The target was the YkgJ family cysteine cluster protein from Caldicellulosiruptor.

Target sequence: MPSSILFNIPRHACLNCGACCGPVLATKSEIETVKRYVENSISQEEQKRLLSQKKHPLVCPYRDIQMKKCAIYPVRPLICRLFGVVKEMECKYGNSYELDGESFLSPHEEYFFLPNFLKGR

Starting minibinder sequence: NKELKEYLKALKELIMFFKHAKTKSSRRAYAYMTVMLIKRMYSEFPDVLKNPEFRKLYQEFKNEAKDIYPEFPHNPDFKEIFSQ

The two are predicted to dock like this:
Amino acid sequence: MPSSILFNIPRHACLNCGACCGPVLATKSEIETVKRYVENSISQEEQKRLLSQKKHPLVCPYRDIQMKKCAIYPVRPLICRLFGVVKEMECKYGNSYELDGESFLSPHEEYFFLPNFLKGR
Amino acid sequence: NKELKEYLKALKELIMFFKHAKTKSSRRAYAYMTVMLIKRMYSEFPDVLKNPEFRKLYQEFKNEAKDIYPEFPHNPDFKEIFSQ
Repeated sequence: MPSSILFNIPRHACLNCGACCGPVLATKSEIETVKRYVENSISQEEQKRLLSQKKHPLVCPYRDIQMKKCAIYPVRPLICRLFGVVKEMECKYGNSYELDGESFLSPHEEYFFLPNFLKGR
Repeated sequence: NKELKEYLKALKELIMFFKHAKTKSSRRAYAYMTVMLIKRMYSEFPDVLKNPEFRKLYQEFKNEAKDIYPEFPHNPDFKEIFSQ
């Protein structure tokens, strides 16, 4: 029996290299979770600092280039949690291969690029 | 056009990862990422279909992903890409 996606994702010690912090696919539910987190858990000052960073268009808006971390790490969409864990979605700093990824991206689920909810005003 | 060159580089990389993906889930993930990157490139570069390198990569992806498209028969993003 396949494991529940979110309850059974092994933790991967991300070294914040940013290599997989490109465009992020997310479901509507995941997008709403990120929106709430930005609104409730990231100060206005921090949001302005993040938004002011010049980033390549393919880089996730929540990649903090100055501090070399993910500003939304606790609420990362599922796809961001698969690198280093699922066979053939590799992280160069270590791979556990603990999960078969057969159930992680449903062909019937609608995905969107994760919007930029950071506010500079 | 430095930004377009970076997008084309990313597109080429995603297609390469897709071609070498062996599991169903990894093939799905890279195919979906590639489809969404193509759609973003349409949005960011309205004349991108006239770019020869893009057209080559686009056709390469469609050829390589023929087996994946039937898994997404009602997905509007895949329909848009494969119906053209």

Every structure and binding outcome described here was computed rather than measured.

## Mutant 1: M36L

M36L likely favored complex formation. The starting binder had no reliable placement on the target, whereas this mutant docked with L36, on its second helix, against target F112 and F113. Leucine is branched and less flexible than methionine, which may have suited these aromatic rings. The mutant became the baseline.

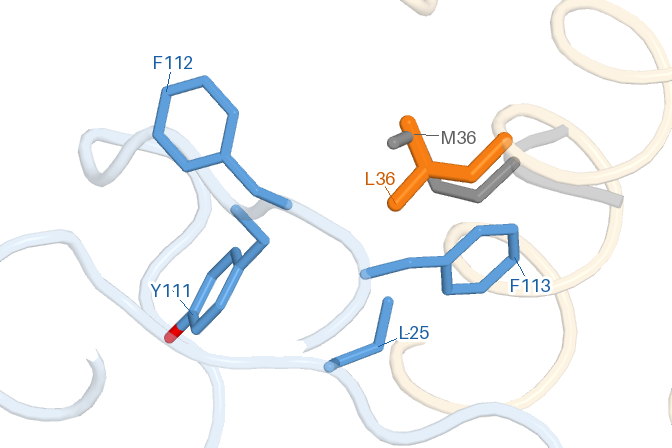
M36L near target L25, Y111, F112 and F113, with the old side chain gray, the new one orange and target residues blue. Here and below, any dashes link polar atoms that lie close in one sampled model; the discussion ignores those that don't recur across predictions.

## Mutant 2: E3P/E71D

Versus the baseline, E3P/E71D was predicted to bind far worse. Binder E3, in helix 1, had no consistent partner, and E71, in helix 3, only grazed target P107, yet the mutant could not be docked reliably. Proline may have disturbed the helix, but the contacts offered no explanation and the mutations were not separated.

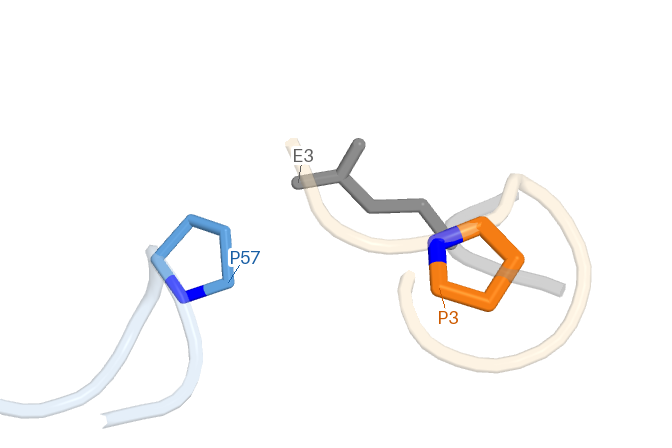
E3P, overlaid on the baseline pose, near target P57.

## Mutant 3: A29Y

With A29Y, predicted binding got better. In helix 2, alanine had scarcely reached target L25, I79 and L105. Tyrosine lay against target L25, I79, M89 and F104, apparently filling hydrophobic space that a methyl group could not. Binder M33 also gained target P23, while binder R28 stopped packing against target L105. A29Y joined M36L in the baseline.

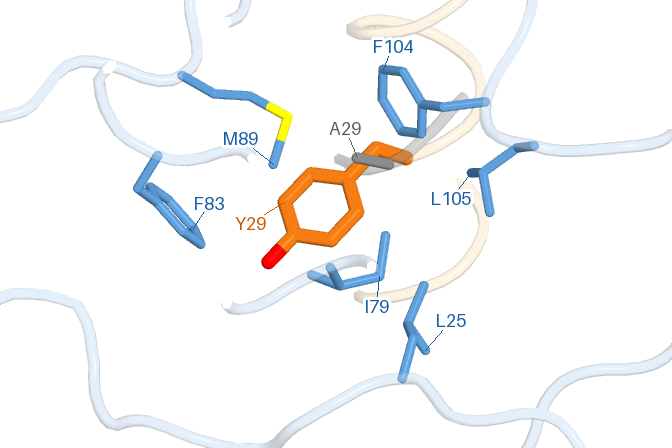
A29Y among target L25, I79, M89 and F104.

## Mutant 4: Y32V/L37F

The modelled interface after Y32V/L37F was about as stable as before. In helix 2, valine gave up tyrosine's hydrogen bond to the target Y111 backbone, but kept its packing with target L25 and Y111 and added L105. F37 met target L58 and F113 more fully than leucine had. Gains and losses may have cancelled, and neither mutation was kept.

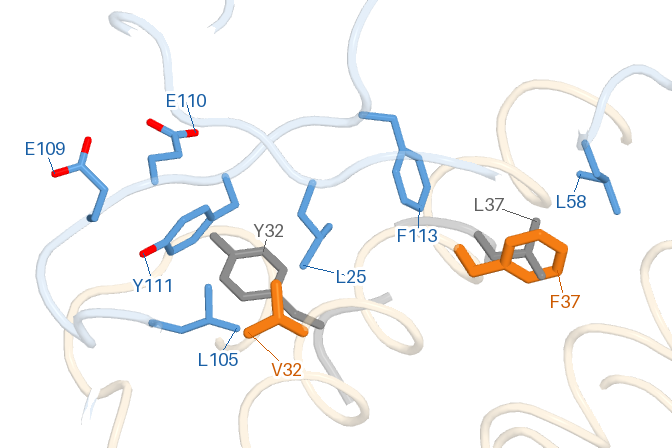
Y32V/L37F near target L25, L58, L105, Y111 and F113.

## Mutant 5: Y32M

Y32M likely left complex formation essentially unaffected. Methionine still rested on target L25 and Y111 without the hydrogen bond, and binder R40 gained a bond to the target P57 backbone. Tyrosine's hydroxyl therefore seemed dispensable. The baseline stayed unchanged.

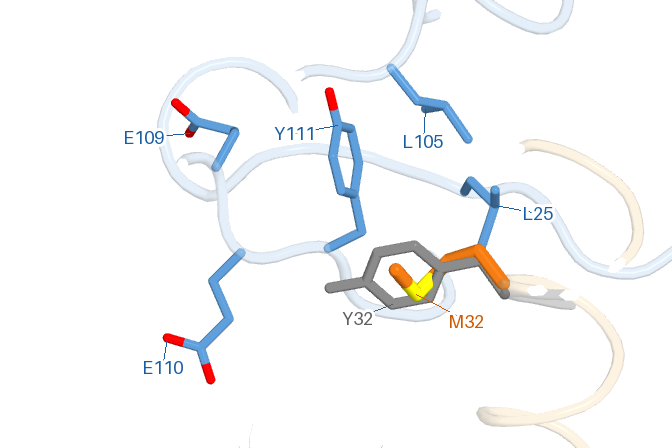
Y32M near target L25, L105 and Y111.

## Mutant 6: E3K/R28H

Compared with the baseline, E3K/R28H was computed to bind far worse, with no dependable bound arrangement. Binder E3 had by now settled against target P57, and R28, in helix 2, had hydrogen-bonded to the target L105 backbone. Histidine may have been too short for that bond, although the charge reversal at position 3 could also have mattered.

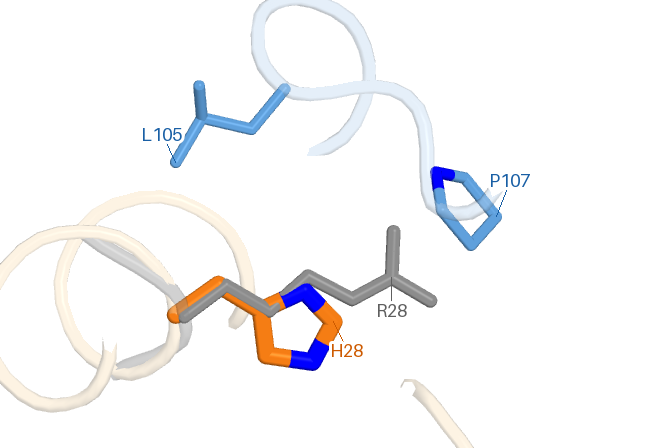
R28H, overlaid on the baseline pose, near target L105 and P107.

## Mutant 7: A21H

When it came to A21H, predicted binding got much worse, and the docking became uncertain. This binder loop alanine had only brushed target E88. A light contact need not mean spare room, and the ring may have crowded the loop.

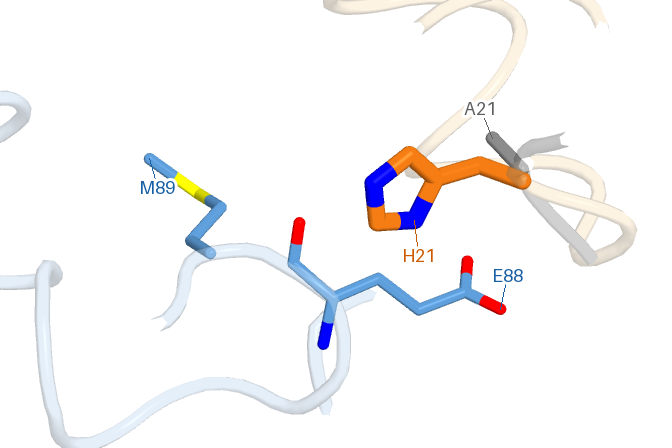
A21H, overlaid on the baseline pose, near target E88 and M89.

## Mutant 8: M33E/P76G

The interface after M33E/P76G was predicted to be far less stable, and no convincing complex emerged. M33, in helix 2, had nestled against target P23, L25 and F113, where burying a carboxylate would probably be costly. P76 had only skimmed target E110, but glycine could have loosened helix 4, so the cause remained open.

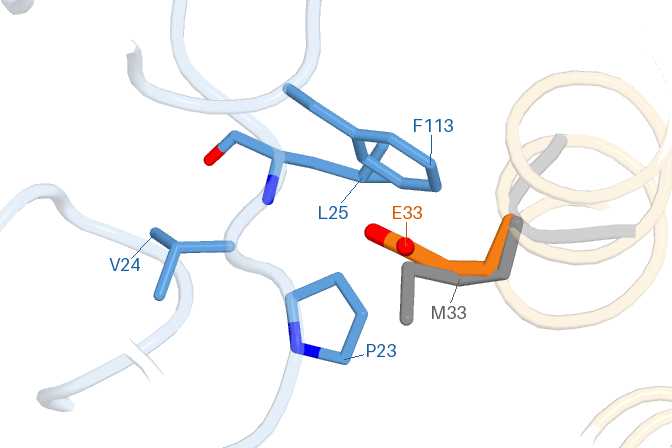
M33E, overlaid on the baseline pose, near target P23, L25 and F113.

## Mutant 9: R40F

R40F likely disfavored complex formation. In helix 2, arginine had lain against target F113, whereas phenylalanine met target L58. Binder Y7 gained target H56, but binder E3 left target P57, and binder S25 and Y32 lost hydrogen bonds to the target backbone at E102 and Y111. Such scattered changes suggested that the whole binder had shifted.

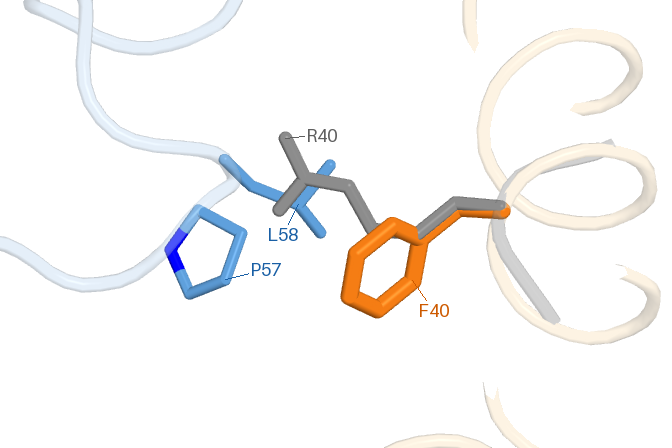
R40F near target P57 and L58, with the baseline binder overlaid on the new pose.

## Mutant 10: R40Y

Against the baseline, R40Y was predicted to bind worse. Tyrosine hardly reached target F113, and binder E3 again lost target P57, although binder R28 regained packing with target L105. An aromatic ring seemed a poor substitute for arginine's long, flexible chain.

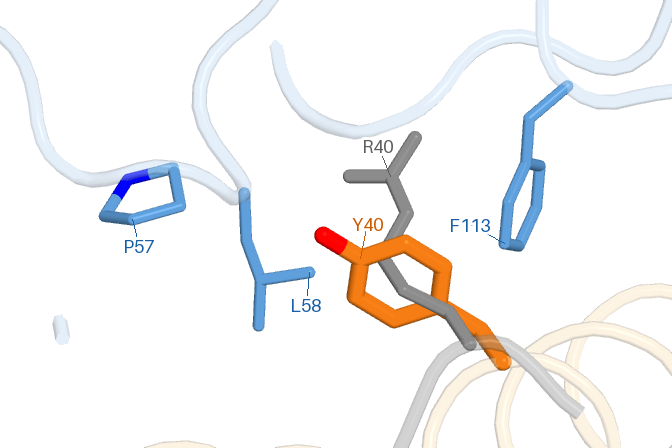
R40Y near target P57, L58 and F113.

## Mutant 11: S26W

With S26W, computed binding fell sharply, leaving no trustworthy placement. Serine, early in helix 2, had hydrogen-bonded to target E88. Tryptophan removed that hydroxyl and added considerable bulk, either of which could explain the loss.

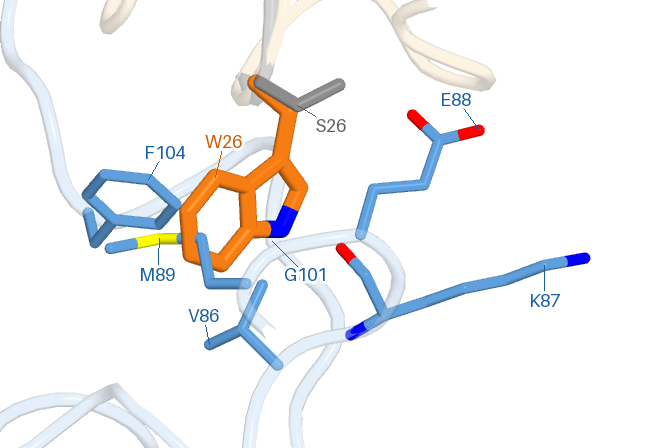
S26W, overlaid on the baseline pose, near target V86, K87, E88 and M89.

## Mutant 12: L37V/R40M

The modelled interface after L37V/R40M was less stable. V37 remained at the edge of target F113, while M40 packed against target L58 and F113. Binder R28 lost its bond to the target L105 backbone and, as with every R40 replacement, binder E3 lost target P57. That pattern hinted at a role for arginine, although L37V may have contributed.

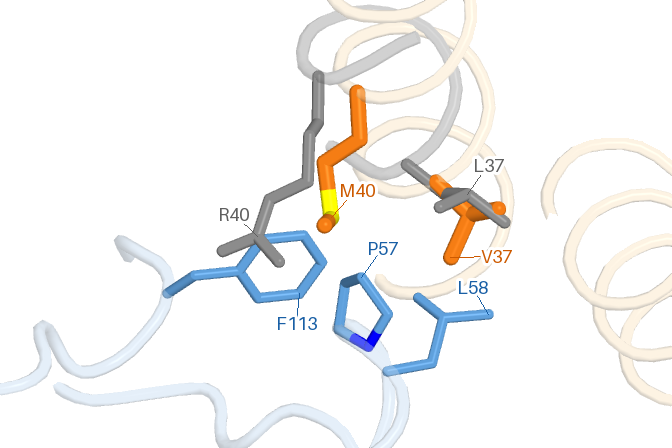
L37V/R40M near target P57, L58 and F113.

## Mutant 13: L36R

L36R likely disfavored complex formation strongly, as the model no longer placed the binder with any certainty. Leucine had sat among target L25, F112 and F113, a nonpolar patch that probably could not accommodate a long, charged side chain.

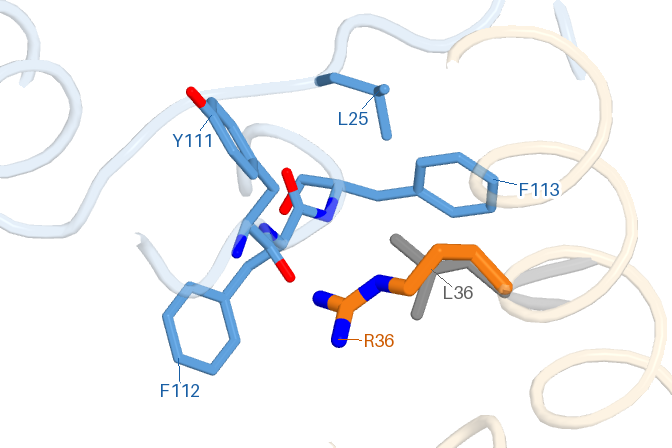
L36R, overlaid on the baseline pose, near target L25, F112 and F113.

## Mutant 14: Y32H

Versus the baseline, Y32H was predicted to bind about equally well. Histidine stayed against target L25 and Y111 without the backbone hydrogen bond. New contacts from binder R28, R40 and P76 to target L105, P57 and E110, respectively, may have compensated. The mutation was not carried forward.

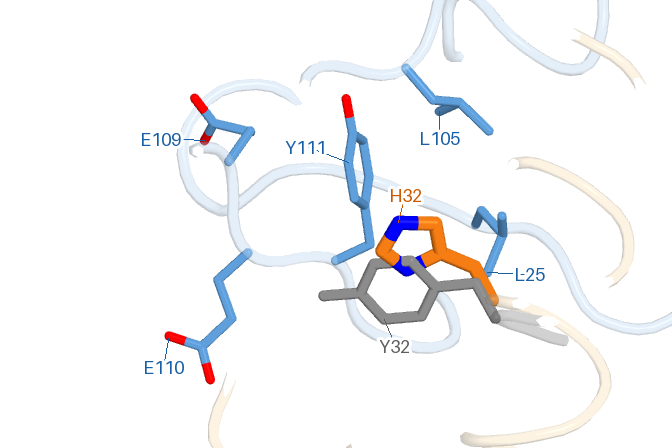
Y32H near target L25, L105 and Y111.

## Mutant 15: K22R

As for K22R, predicted binding got far worse, with no well-defined complex. This binder loop lysine had hydrogen-bonded to target E88 through its own backbone. Arginine preserves both backbone and charge, so the contacts did not explain the result.

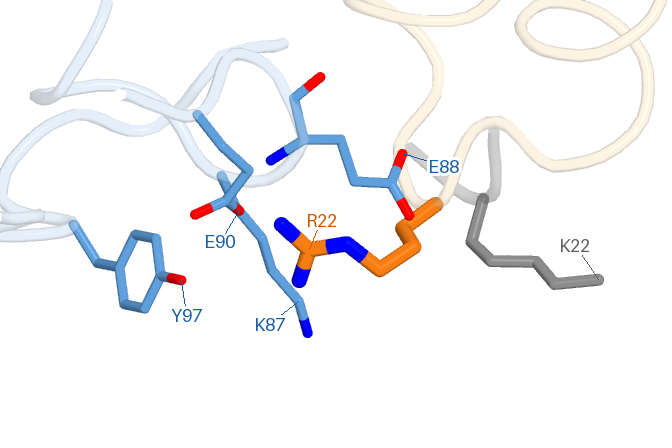
K22R, overlaid on the baseline pose, near target K87, E88, E90 and Y97.

## Mutant 16: A21M

The interface after A21M was expected to be much less stable. Flexible methionine, like histidine before it, left the binder without a credible position. Together, they suggested that this loop site beside target E88 needed a small residue.

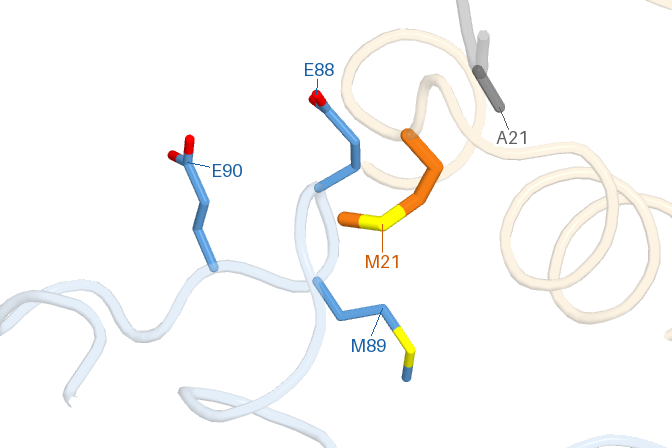
A21M near target E88, M89 and E90.

## Mutant 17: S25F/Y32L

S25F/Y32L likely favored complex formation by a large margin. Serine, early in helix 2, had touched target F104 and hydrogen-bonded to the target backbone at E102 and S103. Phenylalanine instead settled among target I79, L82, V86, M89, G101 and L105, where burying a ring plausibly outweighed the lost bonds. L32 lay against target L25, L105 and Y111, without tyrosine's hydrogen bond.

Elsewhere, binder K24 gained a salt bridge with target E102, while binder R28 and Y30 lost hydrogen bonds to the target backbone. Although earlier changes at position 32 had been neutral, neither mutation was tested alone, so the gain belonged to the pair. Both entered the baseline.

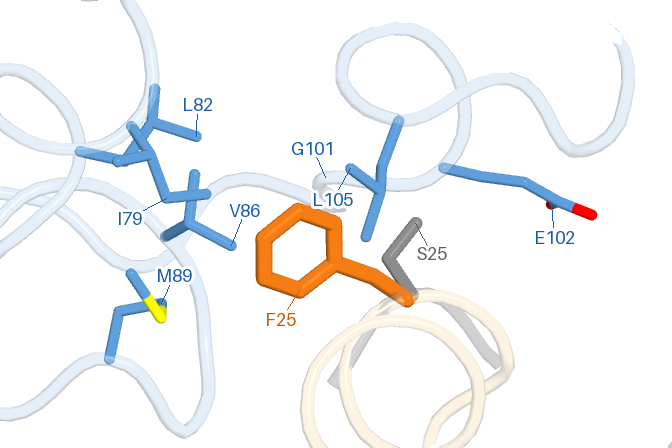
S25F among target I79, L82, V86, M89, G101 and L105.

## Mutant 18: M33N/L36V

Relative to the new baseline, M33N/L36V was predicted to bind far worse. The shorter, polar N33 kept target L25 but lost P23 and F113, while V36 retained target F112 and F113 and added L25. Binder K39 gained a salt bridge to target E110, but binder K24 lost its bridge and L32 left target L25. Thinner hydrophobic packing was a plausible cause, with neither mutation singled out.

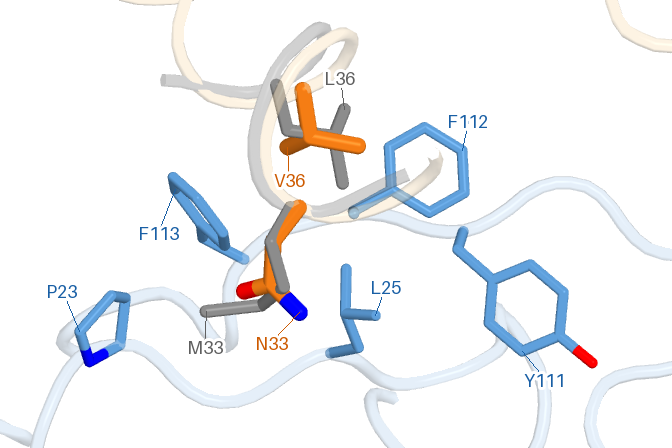
M33N/L36V near target P23, L25, F112 and F113.

## Mutant 19: L36Y

With L36Y, computed binding got much worse. Tyrosine kept target F113, reached target L25 and Y111, and hydrogen-bonded to the Y111 backbone. However, it lost target F112, and binder L37 no longer packed against target F113. The larger ring may have upset a close fit that new hydrogen bonding could not replace.

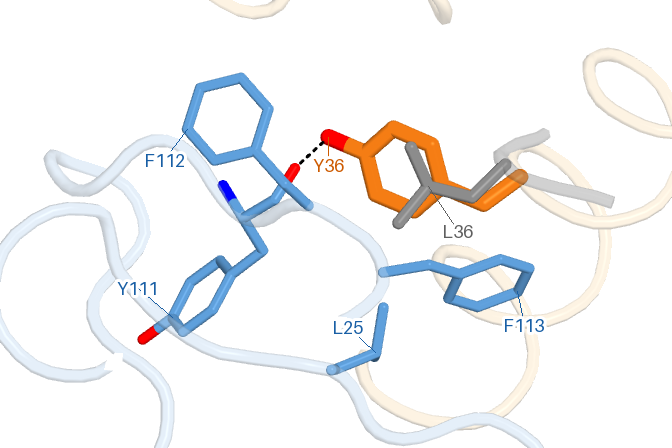
L36Y near target L25, Y111, F112 and F113.

## What the predictions favored

The best design was mutant 17, which carried S25F/A29Y/Y32L/M36L and was predicted to bind far better than the starting binder.

Final sequence: NKELKEYLKALKELIMFFKHAKTKFSRRYYALMTVLLIKRMYSEFPDVLKNPEFRKLYQEFKNEAKDIYPEFPHNPDFKEIFSQ

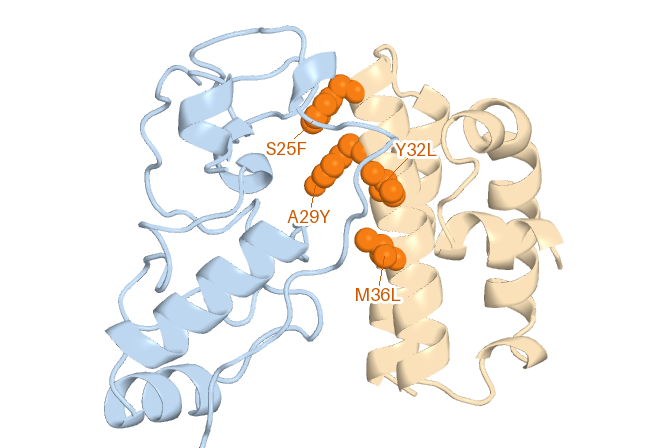
The final complex, with the target pale blue, the binder pale orange and the mutated side chains as orange spheres.

The predictions favored a binder whose second helix presented a fitted hydrophobic face. Aromatic F25 and Y29 covered the patch around target I79, M89 and L105, while nonpolar M33 and L36 covered target P23, L25, F112 and F113. Leucine suited binder position 36 better than methionine, arginine or tyrosine. Position 32 was more forgiving, accepting several side chains that reached target L25 and Y111.

Around this core, the favored design kept binder S26 and the K22 backbone bonded to target E88, positive K24 and R28 paired with target E102, and R40 against target F113. Helix 1 rested on target H56, P57 and L58.

The predictions argued against bulk at binder positions 21 and 26, against replacing R40, and even against arginine at position 22. Polar or charged residues at position 33 also looked unfavorable, although they were only tried alongside other mutations.